Side-chain changes in a minibinder against a Clavibacter MarR family regulator

The target is a MarR family transcriptional regulator from Clavibacter, or possibly one domain of it: MIDPTVPPSRLADALSSVSERIDASVDASWDGLTGVQILILRRLSGTERMDRASLALDTRTARAATVPSLASLMQKGLVLESEDPTGPYLHLSDGGRALLLGVRTARAEWLEQAARQARPPVHGDDLLRAAALLEHLRATDDI

The starting design is a minibinder of 63 residues: MEALRRFLRQFEEDREVFQELFDRYARDPEVGRREYEQLREDYQDFLAYFGREFRRRLRRELA

Predicted structure:
Amino acid sequence: MIDPTVPPSRLADALSSVSERIDASVDASWDGLTGVQILILRRLSGTERMDRASLALDTRTARAATVPSLASLMQKGLVLESEDPTGPYLHLSDGGRALLLGVRTARAEWLEQAARQARPPVHGDDLLRAAALLEHLRATDDI
Amino acid sequence: MEALRRFLRQFEEDREVFQELFDRYARDPEVGRREYEQLREDYQDFLAYFGREFRRRLRRELA
């Protein structure tokens, strides 16, 4: 039995709502990339280098989705393939890192503006406390 | 030379994936125009990238 006024339910609804608004606000910053392409970029941001097999496994994407997406990302200059003694690996280019930084910046700008426009206003220390809480919840990694 | 051969092998493997996708899309009535156009765009990107990379890698092998 889940009551929407119970604190966990209320927080889950609020997170979903805010995330949807942020995602809508930064949609243009993704420059028309597909969901699979965005997933690949985000995964390569978290892990500096991956081979193709590890990327497909880690993102749980079929080879049929990964091959076209990688080809397009490489042609756009957002992903590079380099080689070291263990073999080829994928990584972000400077352009890919810049794209992700631009999206991250746009997300922060939306939050900053939303905080200023809120009634009562949301202060920066409130945002920092919220971030710390969510980071603490994320570290509990069993869901 | 081994790095170049690995590159060409990867190119052929990827081209086979595209061929299989085009064949599947031609037969599948649930594939919309948007999905087909995306695949065509990805294939053009694939050809451009691998063509450029092949020339770059060949120059390195011969230098």

The site centres on a helical stretch of the target that presents A64, V67, P68, A71, S72, M74 and Q75, with T34, R52 and the strand residues E81 and E83 around it. Two binder helices face this surface. The first lies mainly against target R52, A64, V67 and P68, and the second runs from P68 to Q75. All structures and binding effects described here are computed, not measured.

The first variant carries F50D, replacing a phenylalanine on the binder's second helix that only grazes target R52. The change is predicted to be severely damaging, and the binder can no longer be placed reliably on the target. So light a contact hardly explains this. The ring may instead support the binder's own fold, which a charged aspartate would do poorly.

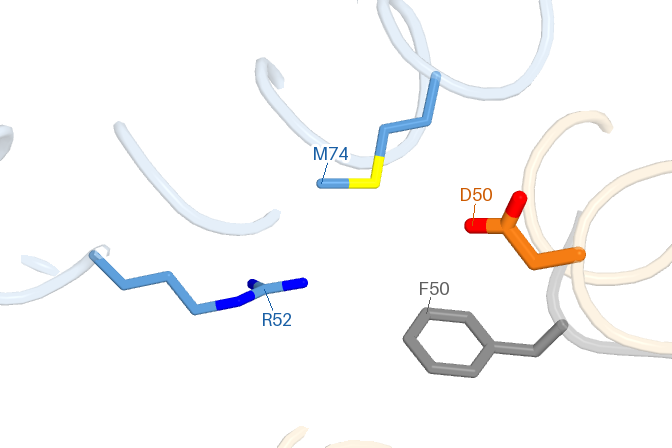
F50D is overlaid on the earlier design's pose near target R52 and M74, with the old side chain gray, the new one orange and target residues blue. Dashes in these pictures mark polar contacts in a single prediction; the text counts only contacts that most of the models share.

E13K and F18W come together on the first helix, where E13 brushes target R63 and F18 rests against V67 and P68. Predicted binding is greatly reduced, and no dependable complex emerges. Tryptophan may be too bulky for this patch, but the pair cannot separate that effect from the charge reversal at position 13.

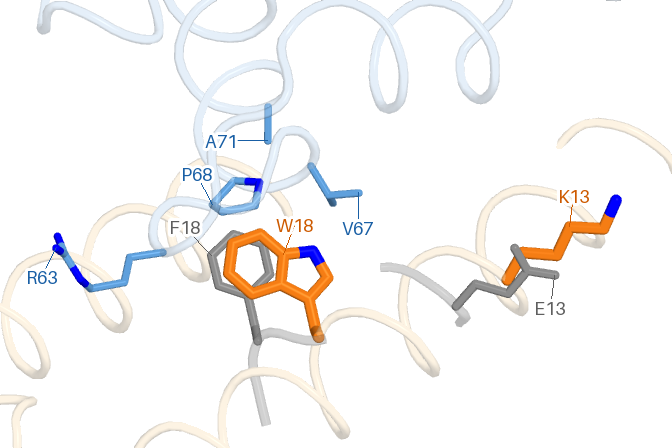
E13K and F18W are shown with target R63, V67, P68 and A71.

R57G removes a second-helix arginine that just reaches target E81 and E83. This variant scores below the starting design. Glycine makes no lasting contact, and binder L21 also loses touch with target A64. A positive charge near the two glutamates probably helps even without close contact, and glycine may loosen the helix as well.

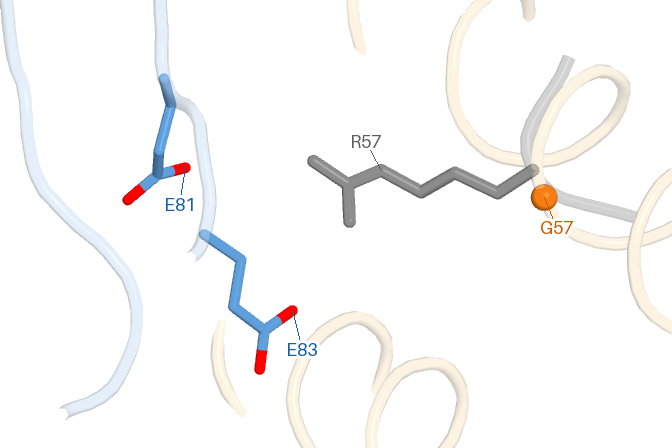
R57G is shown with target E81 and E83.

D14L replaces a first-helix aspartate that forms a salt bridge with target R52 and lies against V67. Predicted binding is sharply reduced, leaving the binder's position uncertain. Leucine could in principle suit the valine, but it gives the arginine no partner, which is the likely cost.

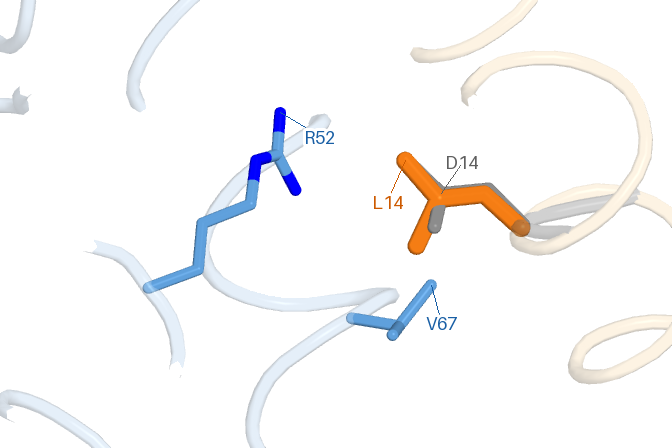
D14L is overlaid on the earlier pose beside target R52 and V67.

On the second helix, F46I exchanges the ring that covers target A71 for a branched aliphatic side chain. The variant scores far below the starting design and yields no trustworthy arrangement. Alanine projects very little from a helix, so the binder may need the reach and broad face of phenylalanine to meet it.

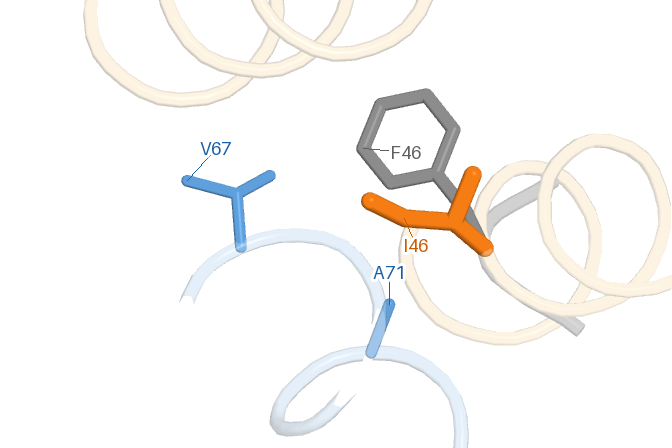
F46I is overlaid on the earlier pose beside target V67 and A71.

D14I puts isoleucine in place of the aspartate that pairs with target R52 and touches V67. It is predicted to be highly damaging, and its contacts cannot be assigned with confidence. Two differently shaped hydrophobic residues now give the same result, suggesting that the charge is what matters here.

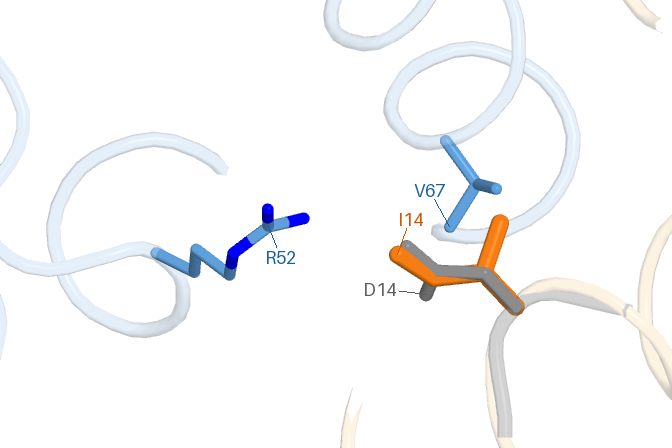
D14I is overlaid on the earlier pose beside target R52 and V67.

F18V shrinks the binder side chain lying over target V67 and P68. Predicted binding is much reduced, with no well-defined complex. Valine is still hydrophobic, but it is probably too short to span both residues as the ring does.

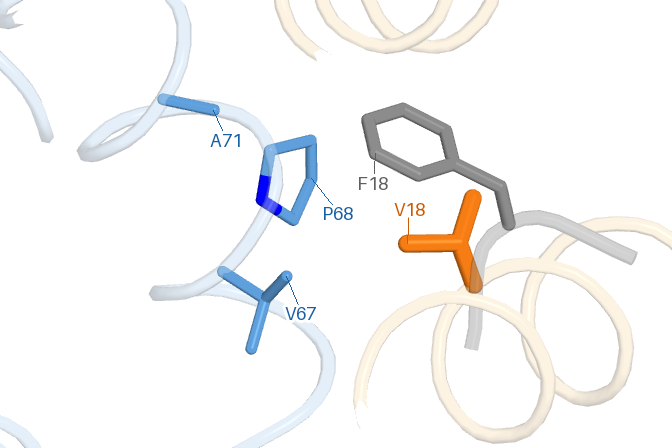
F18V is shown with target V67, P68 and A71.

R57N substitutes a neutral polar residue for the binder arginine at the fringe of target E81 and E83. Predicted binding is reduced, and asparagine keeps no consistent hold on the target. Like glycine, it lacks arginine's length and charge and is less suited to a helix, so either explanation fits both variants.

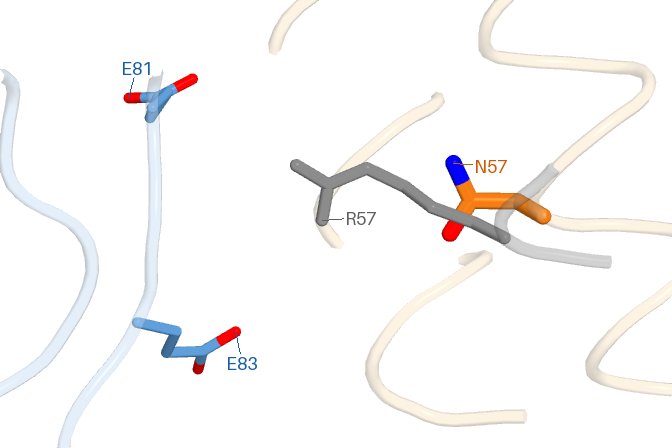
R57N is shown with target E81 and E83.

D45H alters a second-helix residue that hydrogen bonds to target S72 and sits against S72 and Q75. The change is predicted to be advantageous, and this variant becomes the best design so far. Histidine keeps those contacts, while binder D42 gains its own hydrogen bond to S72. Removing a negative charge one turn from D42 may let that aspartate settle closer to the serine.

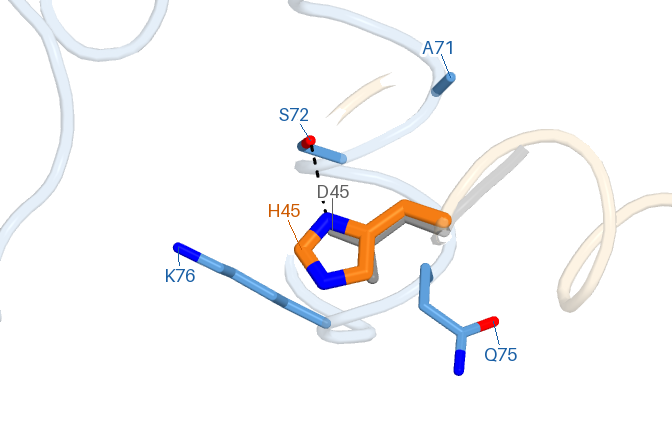
D45H is shown with target A71, S72, Q75 and K76.

With H45 carried forward, Y49K replaces a second-helix tyrosine that lies across target M74 and Q75 and shares a backbone hydrogen bond with Q75. The variant scores far below the best design so far and has no reliable placement. A flexible, charged lysine is probably a poor substitute for a flat ring against methionine and glutamine.

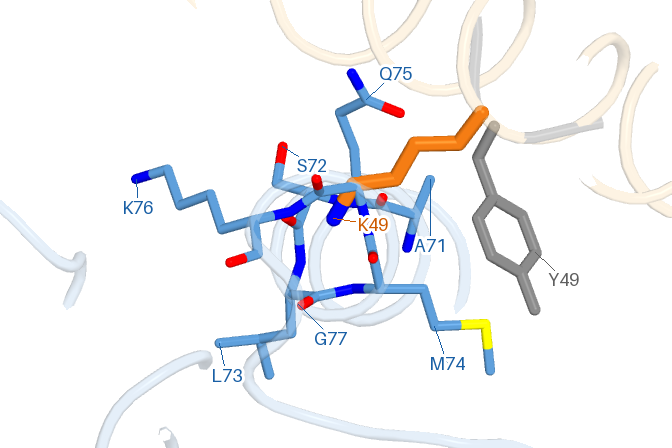
Y49K is overlaid on the earlier pose along target A71 to G77, including M74 and Q75.

F46I is now tried in the design containing H45, again replacing the ring over target A71. Predicted binding is greatly reduced, and the complex is poorly defined. The same result in two backgrounds supports the idea that isoleucine cannot fill the space phenylalanine occupies.

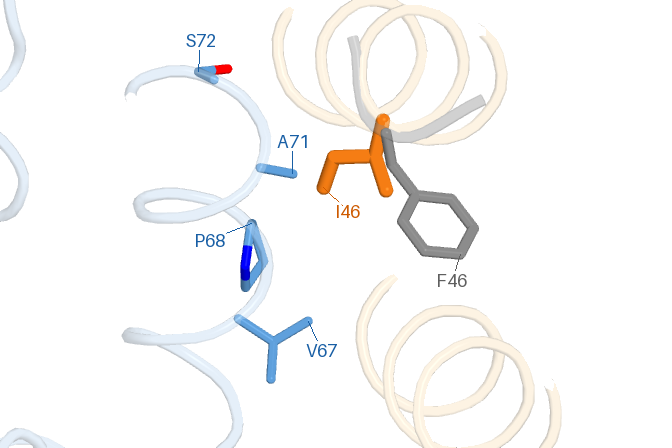
F46I is overlaid on the earlier pose beside target V67, P68, A71 and S72.

L39V and Y49S shorten two second-helix side chains, the leucine touching target P68 and the tyrosine against M74 and Q75. Together they are predicted to be very damaging, and no clear binding arrangement remains. Given Y49K, losing the ring could be enough to account for this, so the effect of L39V stays unknown.

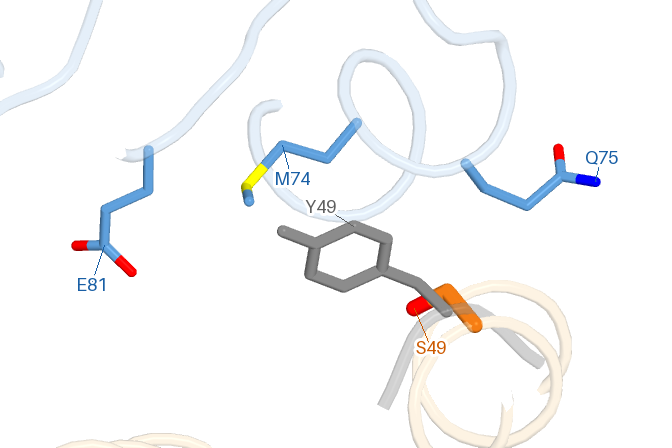
Y49S is shown with target M74, Q75 and E81.

E13K, on its own, reverses the charge of a binder residue that has no persistent target contact in the best design so far. Predicted binding is improved, and K13 is kept alongside H45. The lysine makes no persistent contact either, so the interface does not explain the gain. The result does point to F18W as the likelier cause of the earlier pair's loss, although the background now differs.

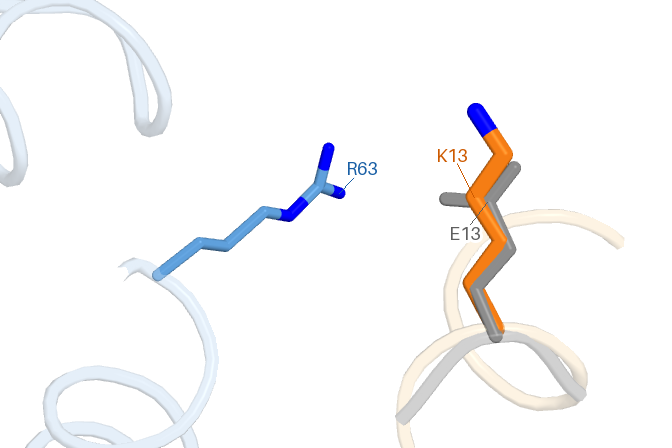
E13K is shown with target R63.

H45D restores aspartate where the binder's histidine hydrogen bonds to target S72 and touches Q75. This variant scores below the best design so far, so H45 stays. Aspartate retains those contacts and even adds a salt bridge to target K76, but the hydrogen bond from binder D42 to S72 disappears. That bond tracks the outcome in both directions, suggesting that the arrangement around S72 is worth more than the extra charge pair.

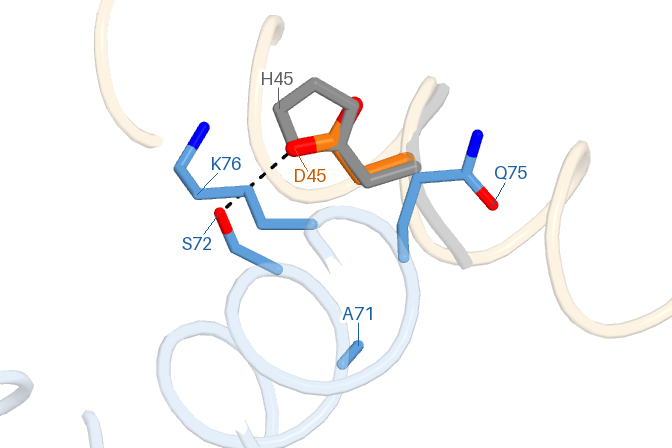
H45D is shown with target A71, S72, Q75 and K76.

Y49L places an aliphatic residue where the binder's tyrosine meets target M74 and Q75. Predicted binding is strongly reduced, and the binder's location becomes doubtful. Hydrophobic character alone seems insufficient. Lysine, serine and leucine all lack the aromatic ring, though none of these variants separates the ring's role from that of its hydroxyl.

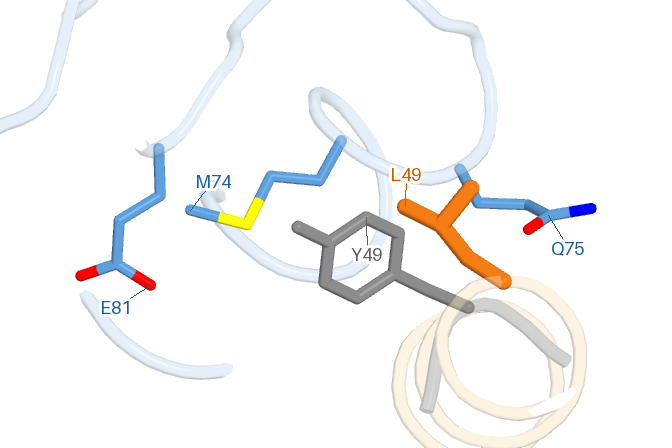
Y49L is overlaid on the earlier pose beside target M74, Q75 and E81.

D23A on the first helix is combined with Y36K on the second, and neither original residue regularly touches the target. The pair is predicted to be advantageous, and both changes are kept. The new residues also stay off the interface, so contacts give no explanation. Alanine may stabilize its helix, or the more positive overall charge may help, but neither change can be credited separately.

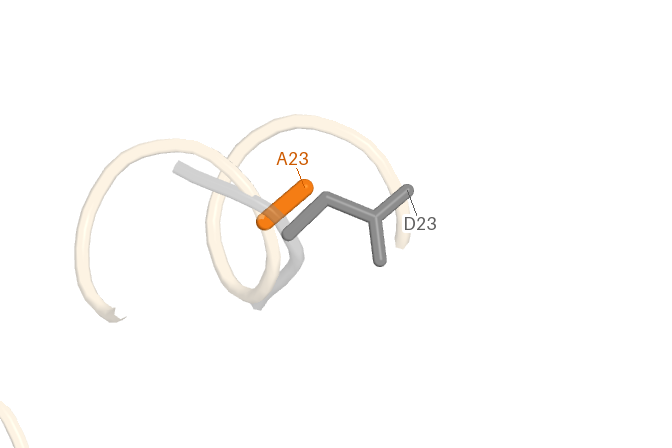
D23A is shown with no target residue close enough to draw.

The best design overall combines E13K, D23A, Y36K and D45H, scores far above the starting design and has a confidently predicted interface: MEALRRFLRQFEKDREVFQELFARYARDPEVGRREKEQLREDYQHFLAYFGREFRRRLRRELA

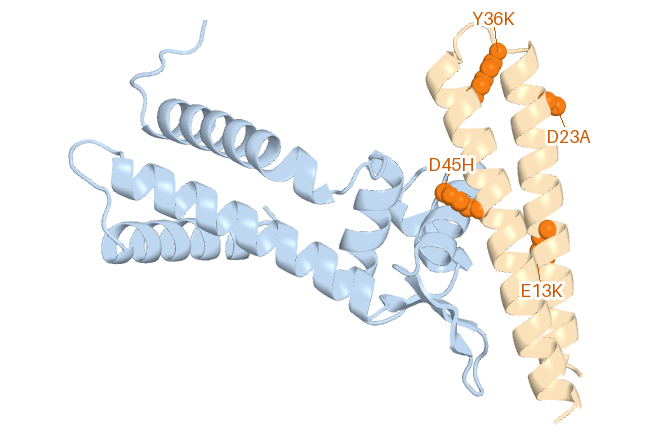
The final complex is shown with the target pale blue, the binder pale orange and the side chains that differ from the start as orange spheres.

For this target, the predictions favor aromatic binder side chains along the target helix: F18 over V67, P68 and A71, F46 against A71, and Y49 across M74 and Q75. Binder V17, L21 and L39 add hydrophobic contacts near these, though none is tested alone. The favored polar residues are aspartate at binder position 14, paired with target R52, and histidine at 45, which joins binder D42 in hydrogen bonding to target S72. Beyond the main contacts, the predictions favor keeping F50 and R57 and including K13 and the A23 and K36 pair. They argue against replacing the interface rings with smaller or non-aromatic side chains, making position 14 hydrophobic, putting aspartate at 45 or 50, and trading R57 for a short neutral residue.